Biochemist: The target is UPF0298 protein GK1096 from Geobacillus kaustophilus: MFPKRQGIIVWLHSLKYGKQLRKFGNIHYISKRLKYAVLYCDMEQVDHVMKKLASLPFVKRVEPSYRPFLKLEFESKGEKEKDSPYPLG

The starting antibody Fv, numbered sequentially along each chain (H: heavy, L: light, target residues unprefixed), is: VH: EVQLVESGGGLVQPGGSLRLSCAASGFTFDDPEQNWVRQAPGKGLEWVGQITNLLGELTTHYAESVKGRFTISRDDSKNSLYLQMNSLKTEDTAVYYCAREVADDDEFLEYWGQGTTVTVSS VL: DIVMTQTPLSLSVTPGQPASISCKSSQSLLFEDVFDFLNWVLQKPGQSPQRLIYEADDRDSGVPDRFSGSGSGTDFTLKISRVEAEDVGVYYCMQEFDPITFGQGTKLEIK

Folding the sequences together gives this model.
């Protein structure tokens, strides 16, 4: 496990520019209803990426994820019930 | 209140050139994407091209029908979008619209101008 | 280029009756298995175009609830539950997945 990844919660005014988010990290999840995305990028880049995202006109705000350290084998089995960016016990 | 006004249309001969402008009023920030769309007389809407600004990096894309002849530019300090049209053909005859999405408070609103008419004929 | 095909190209409707317009894209418009880059645009006679629906099924601000969009991937539908005289115009589907193309337009007329 060499790459260390940080999740970033990106709250959006519009999903129109969602394709542009790929330039900042890997898209893990998008909520159409709540208008947010979860991106993962290298831990070393997080502060830089969060500052860039926060300056975009289509971004409302940016927050670090509660799980800053993720493995690349992250599972997809919870996506259909996940409509909150925050962990639920 | 945002308003878009296109200008620079007119009558020009085939092979000629024309420069269209789209001026925004009501104060606009760095919108990520601005588009030109045209409509030939009695025809449907046709996308012409777009210019995208992502963190200061500008990219342009054009419809195949205008590639190599038209150039899109923008001047955010003047809230203006431009279309330079060279080597004009009769099939370029159309009303040209500019279209933008603009952040206004907590909304992201779509705006279209009234259009400017370009006629290419001998 | 992504080709957008609308049917029908012309529609004549008695006021108060429903209308339905189909749009098919040559490629999937679905992004990240979440939403579609598909818009519906209305151009009323003598006016500039205006967006009605974005993301296939979301109404723009101020658009009456008699307008609804549905579909995903390559097949999309715009429905008007009760057509009114003010709905006259040409309806276009428009993709913004890569980068932008319009359908041919559907002219809606009132009898």
């Amino acid at each position: 496990m060499f790459p260390k990844r940080q999740g970033i919660i990106v709250w959006l005014h519009s999903l129109k520019y969602g394709k542009q988010l790929r330039k900042f990290g890997n898209i893990h999840y998008i909520s159409k209803r709540l208008k947010y995305a979860v991106l993962y990028c290298d831990m070393e880049q997080v502060d830089h990426v969060m500052k860039k995202l926060a300056s975009l006109p289509f971004v409302k705000r940016v927050e670090p994820s509660y799980r800053p350290f993720l493995k690349l084998e992250f599972e997809s089995k919870g996506e259909k019930e996940k409509d909150s960016p925050y962990p639920l016990g | 209140e945002v308003q878009l006004v296109e200008s620079g249309g007119g009558l020009v001969q085939p092979g000629g050139s024309l420069r269209l402008s789209c001026a925004a009023s009501g104060f606009t920030f760095d919108d990520p994407e601005q588009n030109w769309v045209r409509q030939a007389p009695g025809k449907g809407l046709e996308w012409v091209g777009q210019i995208t600004n992502l963190l200061g990096e500008l990219t342009t894309h054009y419809a195949e029908s205008v590639k190599g002849r038209f150039t899109i530019s923008r001047d955010d300090s003047k809230n203006s979008l431009y279309l330079q049209m060279n080597s004009l053909k009769t099939e370029d005859t159309a009303v040209y619209y500019c279209a933008r999405e603009v952040a206004d408070d907590d909304e992201f609103l779509e705006y279209w101008g009234q259009g400017t008419t370009v006629t290419v004929s001998s | 280029d992504i080709v957008m095909t609308q049917t029908p190209l012309s529609l004549s409707v008695t006021p108060g009756q429903p209308a339905s317009i189909s749009c098919k894209s040559s490629q999937s418009l679905l992004f990240e298995d979440v939403f579609d880059f598909l818009n519906w645009v209305l151009q009323k006679p003598g006016q500039s175009p205006q967006r009605l629906i974005y993301e296939a099924d979301d109404r723009d601000s101020g658009v009456p609830d008699r307008f609804s969009g549905s579909g995903s991937g390559t097949d999309f539908t715009l429905k008007i539950s009760r057509v009114e005289a003010e709905d006259v115009g040409v309806y276009y589907c428009m993709q913004e997945f890569d980068p932008i193309t319009f359908g041919q337009g559907t002219k809606l007329e009132i009898k």

Structural biologist: Every structure and binding effect here is computed, not measured.

Biochemist: Gain, loss or no change from H:D105H/L:F35E?

Structural biologist: A large predicted loss. In CDR-L1, L:F35 lies against L15, I30 and K32; glutamate forms a salt bridge with K32 but loses I30. Position H:105 only grazes H13 either way. Charge may suit this hydrophobic patch poorly, though neither substitution is isolated.

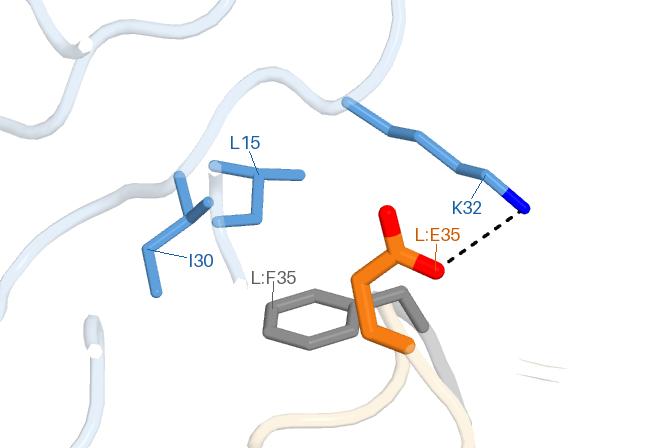
L:F35E beside L15, I30 and K32, with the old side chain gray, the new one orange and target residues blue. The close-ups each come from a single predicted structure, whose polar contacts are dashed; some don't hold up in repeat predictions, and the text doesn't count them.

Biochemist: Does L:E96W tend to improve or spoil binding?

Structural biologist: It is predicted to spoil it. This CDR-L3 tryptophan still touches K16 and adds a backbone hydrogen bond with K19, but glutamate's salt bridge to K16 disappears, which probably explains the loss.

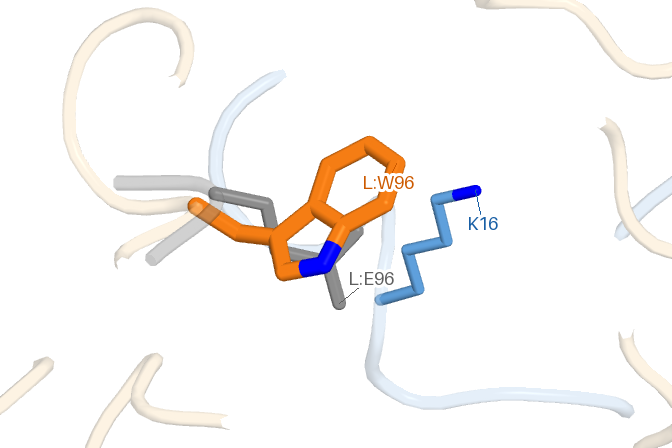
L:E96W beside K16.

Biochemist: Is H:E101D deleterious?

Structural biologist: No, it is predicted to be neutral. The shorter CDR-H3 acid keeps its salt bridge to K16 and adds a hydrogen bond to Y17.

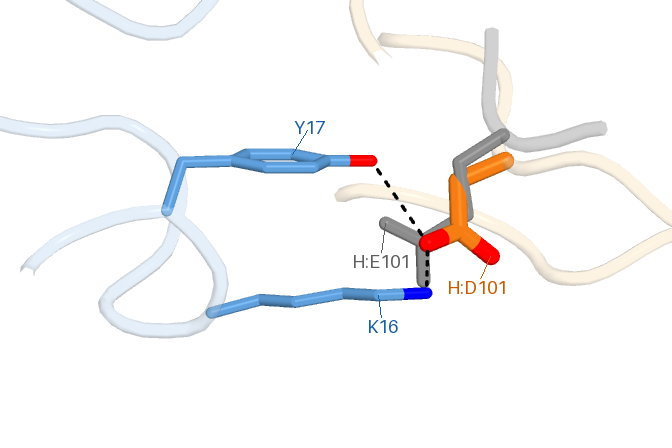
H:E101D beside K16 and Y17.

Biochemist: Gain, loss or no change from H:E33Y/L:E96W?

Structural biologist: A large computed loss. The substitutions replace acids that contact Y17 and K16, respectively. The variant cannot be placed reliably, so its contacts offer no explanation.

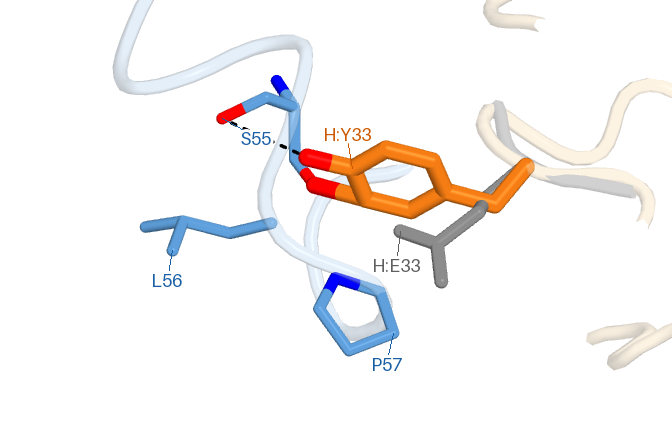
H:E33Y with S55, L56 and P57, the old binder overlaid on the new pose.

Biochemist: Does H:P32F/H:F108V help or hurt?

Structural biologist: It hurts predicted binding. Phenylalanine in CDR-H1 keeps proline's partners, Y17, P57 and F58, while H:V108 trades S14 and F58 for H13. The whole binder shifts, making the cause hard to assign.

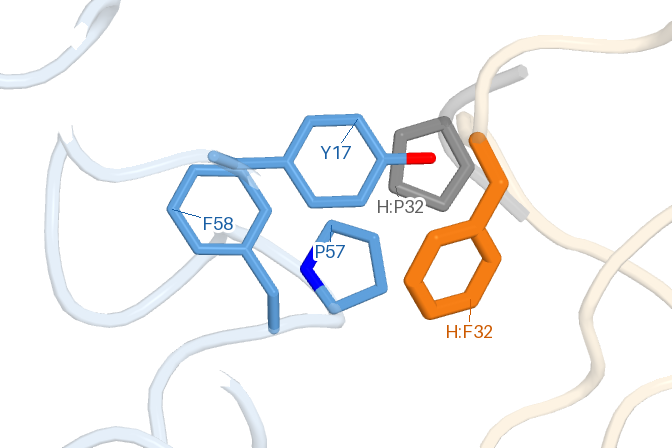
H:P32F beside Y17, P57 and F58.

Biochemist: Is H:L55Q/H:E101D deleterious?

Structural biologist: No, it is modelled as neutral. Glutamine in CDR-H2 loses leucine's packing against F24 but hydrogen-bonds to S55 and the K52 backbone, perhaps compensating. H:D101 again pairs with K16.

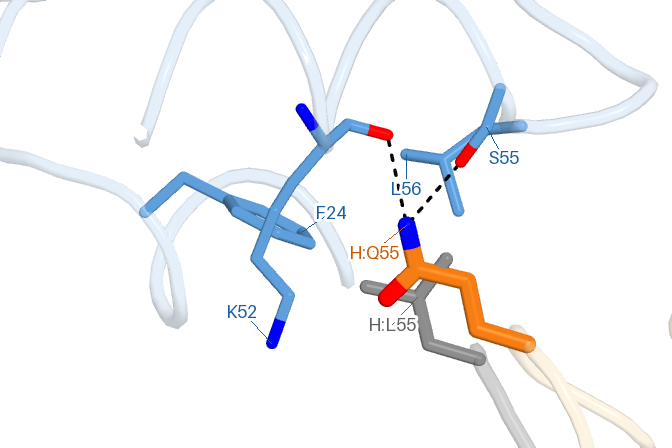
H:L55Q beside F24, K52, S55 and L56.

Biochemist: Gain, loss or no change from H:P32I?

Structural biologist: A predicted loss. Isoleucine meets Y17, P57 and F58 just as proline does, so the contacts don't explain it.

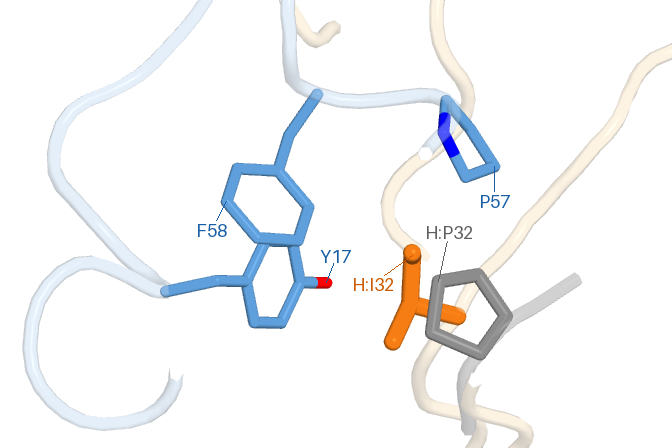
H:P32I beside Y17, P57 and F58.

Biochemist: Does H:F108I improve or spoil binding?

Structural biologist: Neither, by prediction. Isoleucine leaves S14 and F58 and merely brushes K35, suggesting that this CDR-H3 ring is dispensable. The starting design remains the parent sequence.

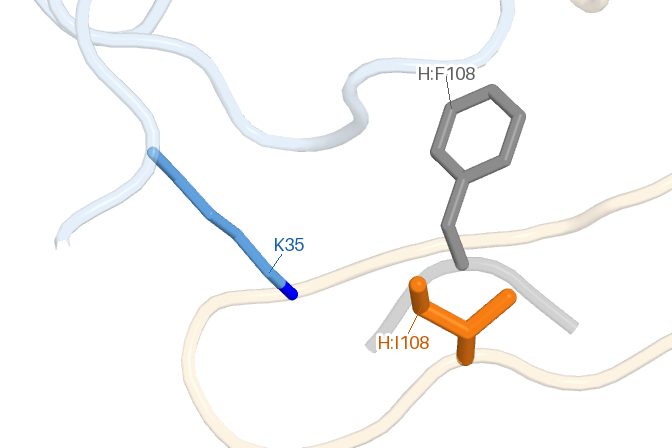
H:F108I with K35, the old binder overlaid on the new pose.

Biochemist: Is H:T52F deleterious?

Structural biologist: No, it has a slight predicted advantage. The CDR-H2 threonine makes no consistent contact, whereas phenylalanine reaches Y17 and Q20, probably adding useful packing. This becomes the parent sequence.

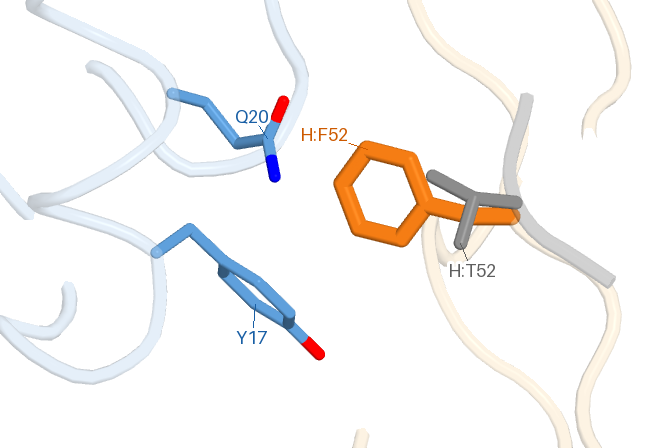
H:T52F beside Y17 and Q20.

Biochemist: Gain, loss or no change from H:E101D/L:F35V?

Structural biologist: A slight computed gain, and both carry forward. Aspartate preserves the K16 salt bridge, and valine preserves packing against L15 and K32. Nearby L:F37 now reaches L15, perhaps because valine leaves room, but L:F35V is not tested alone.

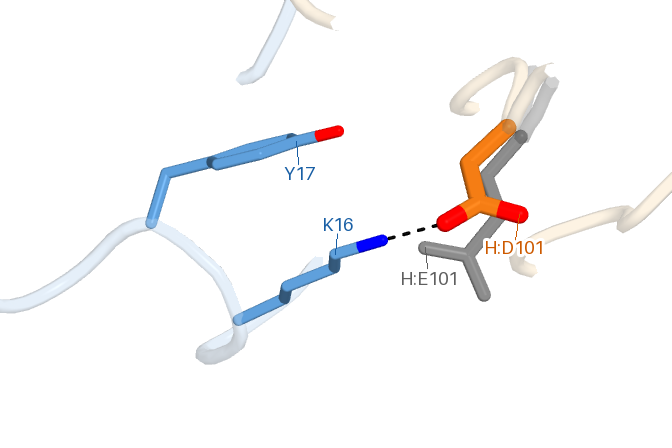
H:E101D beside K16 and Y17.

Biochemist: Does H:A103V/H:D104S/L:F37Y tend to improve or spoil binding?

Structural biologist: It improves predicted binding slightly, and all three join the parent sequence. L:Y37 keeps the ring contacts with L15 and K16, adds K19, and hydrogen-bonds to the backbone of L15 and G18. H:V103 rests against P57, which alanine hardly reaches, while H:104 stays uninvolved. Either the hydroxyl or the added bulk could contribute.

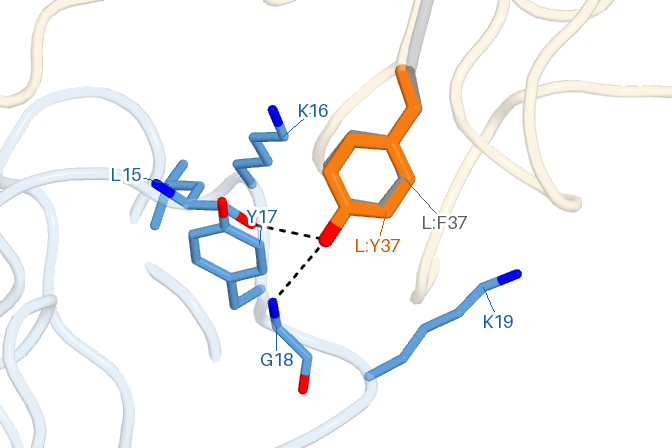
L:F37Y beside L15, K16, G18 and K19.

Biochemist: Is H:P32F/L:Y54D deleterious?

Structural biologist: No, it is predicted to be neutral. In this parent sequence H:P32 touches Y17 and P57, and phenylalanine adds F58. Framework position L:54 loses its hydrogen bond to K35, so the effects might cancel.

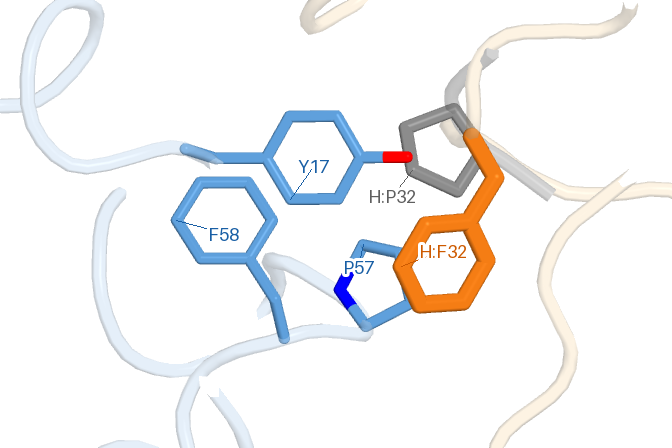
H:P32F beside Y17, P57 and F58.

Biochemist: Gain, loss or no change from H:F108V/L:F31Y?

Structural biologist: Essentially no predicted change. L:Y31 retains the ring's packing and adds hydrogen bonds to R22 and the G18 backbone. H:V108 gives up H13, S14, Y17 and F58 for K16, possibly offsetting those bonds.

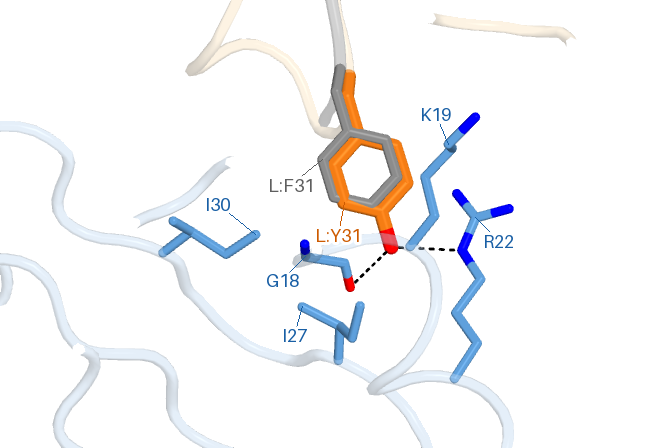
L:F31Y beside G18, K19, R22, I27 and I30.

Biochemist: Does L:E32M/L:Y54K/L:D98Q help or hurt?

Structural biologist: In the predictions, it seems to do neither. Methionine keeps I27 and I30 but loses the R22 salt bridge, L:K54 replaces a hydrogen bond to K35 with a nearby like charge, and L:98 still only skims K19. The contacts don't explain why this is tolerated.

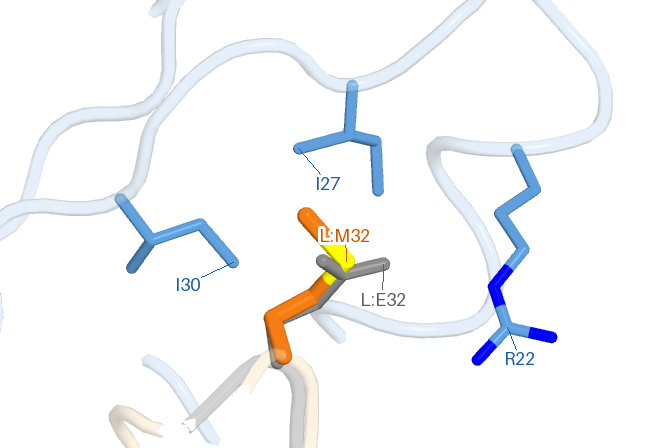
L:E32M beside R22, I27 and I30.

Biochemist: Is H:F108L/L:E32Y/L:F97Y deleterious?

Structural biologist: No, this round is modelled as neutral, so the parent sequence stands. Leucine keeps S14 and Y17 and exchanges H13 and F58 for K16. L:Y32 trades the R22 salt bridge for packing against F74, and L:Y97 keeps the backbone hydrogen bond with K19.

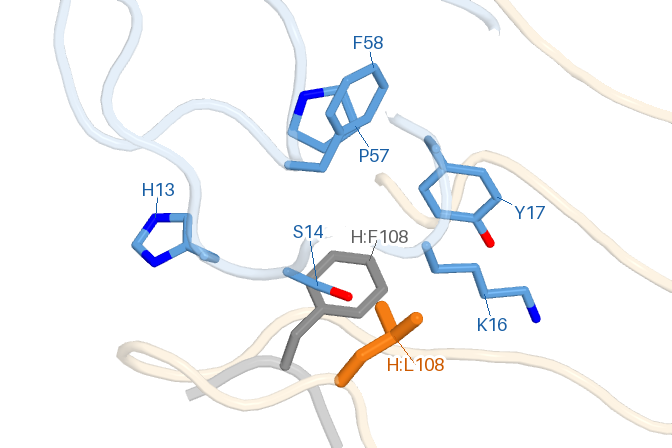
H:F108L beside H13, S14, K16, Y17 and F58.

Biochemist: Gain, loss or no change from H:N53K/H:F108L/L:D58E?

Structural biologist: A slight predicted gain, and all three are kept. Leucine again exchanges H13 and F58 for K16. The longer L:E58 in CDR-L2 settles against K32, which aspartate only grazes, while H:53 makes no lasting contact either way. No single substitution can take the credit.

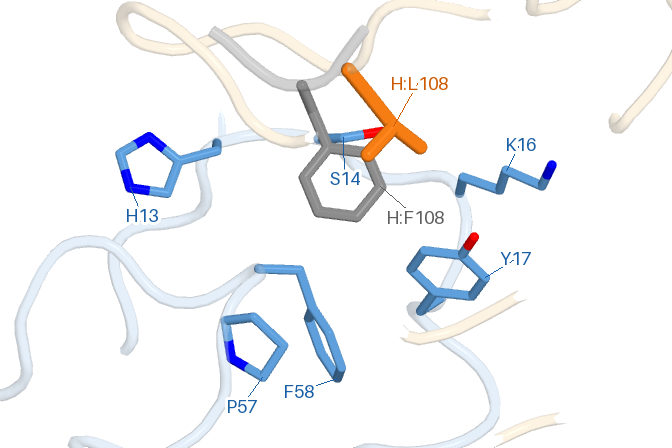
H:F108L beside H13, S14, K16, Y17 and F58.

Biochemist: Does H:F52W/L:E55W/L:F97E improve or spoil binding?

Structural biologist: It spoils predicted binding badly. H:W52 keeps Y17 and Q20, and L:E97 gains a salt bridge to K19. However, L:W55 loses the backbone hydrogen bond with K32 and now meets K16, which loses its salt bridge to H:E33. Crowding around K16 is plausible, but the three effects cannot be separated.

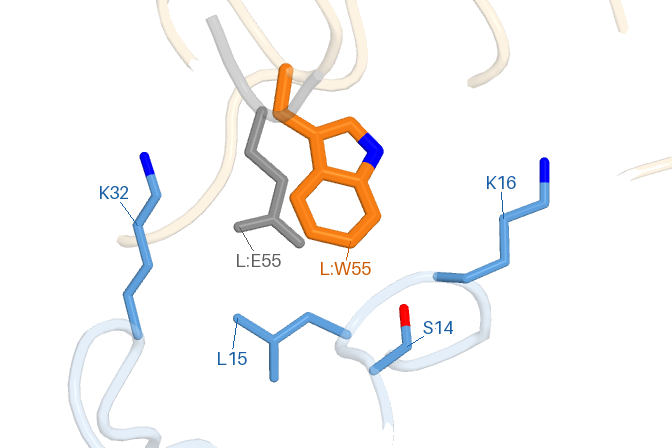
L:E55W beside S14, L15, K16 and K32.

Biochemist: Which design ranks highest overall?

Structural biologist: The one carrying H:T52F/H:N53K/H:E101D/H:A103V/H:D104S/H:F108L and L:F35V/L:F37Y/L:D58E. Its modelled interface is confident, and its slight gains add up to far better predicted binding than the start. Its sequence is: VH: EVQLVESGGGLVQPGGSLRLSCAASGFTFDDPEQNWVRQAPGKGLEWVGQIFKLLGELTTHYAESVKGRFTISRDDSKNSLYLQMNSLKTEDTAVYYCARDVVSDDELLEYWGQGTTVTVSS VL: DIVMTQTPLSLSVTPGQPASISCKSSQSLLFEDVVDYLNWVLQKPGQSPQRLIYEADERDSGVPDRFSGSGSGTDFTLKISRVEAEDVGVYYCMQEFDPITFGQGTKLEIK

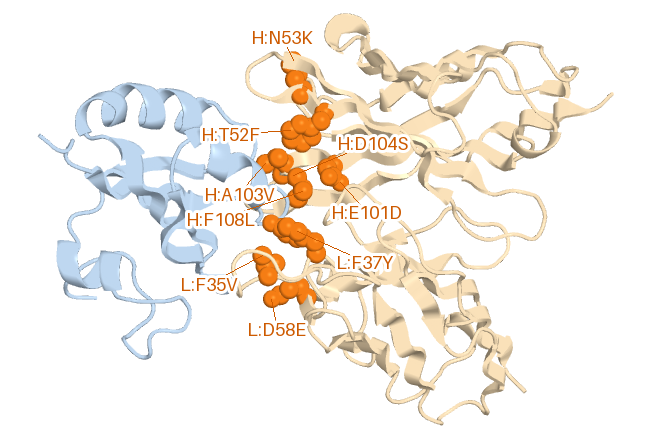
The final complex, with the target pale blue, the binder pale orange and side chains that differ from the start as orange spheres.

Biochemist: What does this target want from a binder?

Structural biologist: The predictions favor acids facing its lysines, with hydrophobic packing alongside. H:E33, H:D101 and L:E96 pair with K16, L:D57 with K32, and H:D106 with K60. The salt bridge from L:E32 to R22 appears replaceable.

On the heavy chain, they favor phenylalanine at H:52 against Y17 and Q20, with H:P32, H:L54, H:L55 and H:V103 covering the patch around L56, P57 and F58. Position H:108 accepts leucine or isoleucine. On the light chain, the best design has a ring at L:31 against I27 and I30, valines at L:34 and L:35, and tyrosine at L:37 bonding to the target's backbone.

The predictions disfavor tryptophan at L:96 and isoleucine at H:32. Glutamate at L:35, tyrosine at H:33 and tryptophan at L:55 are also suspect, though each appears only in combination. A new salt bridge does not guarantee a predicted gain, so the safer course is to add packing while preserving the acids around K16.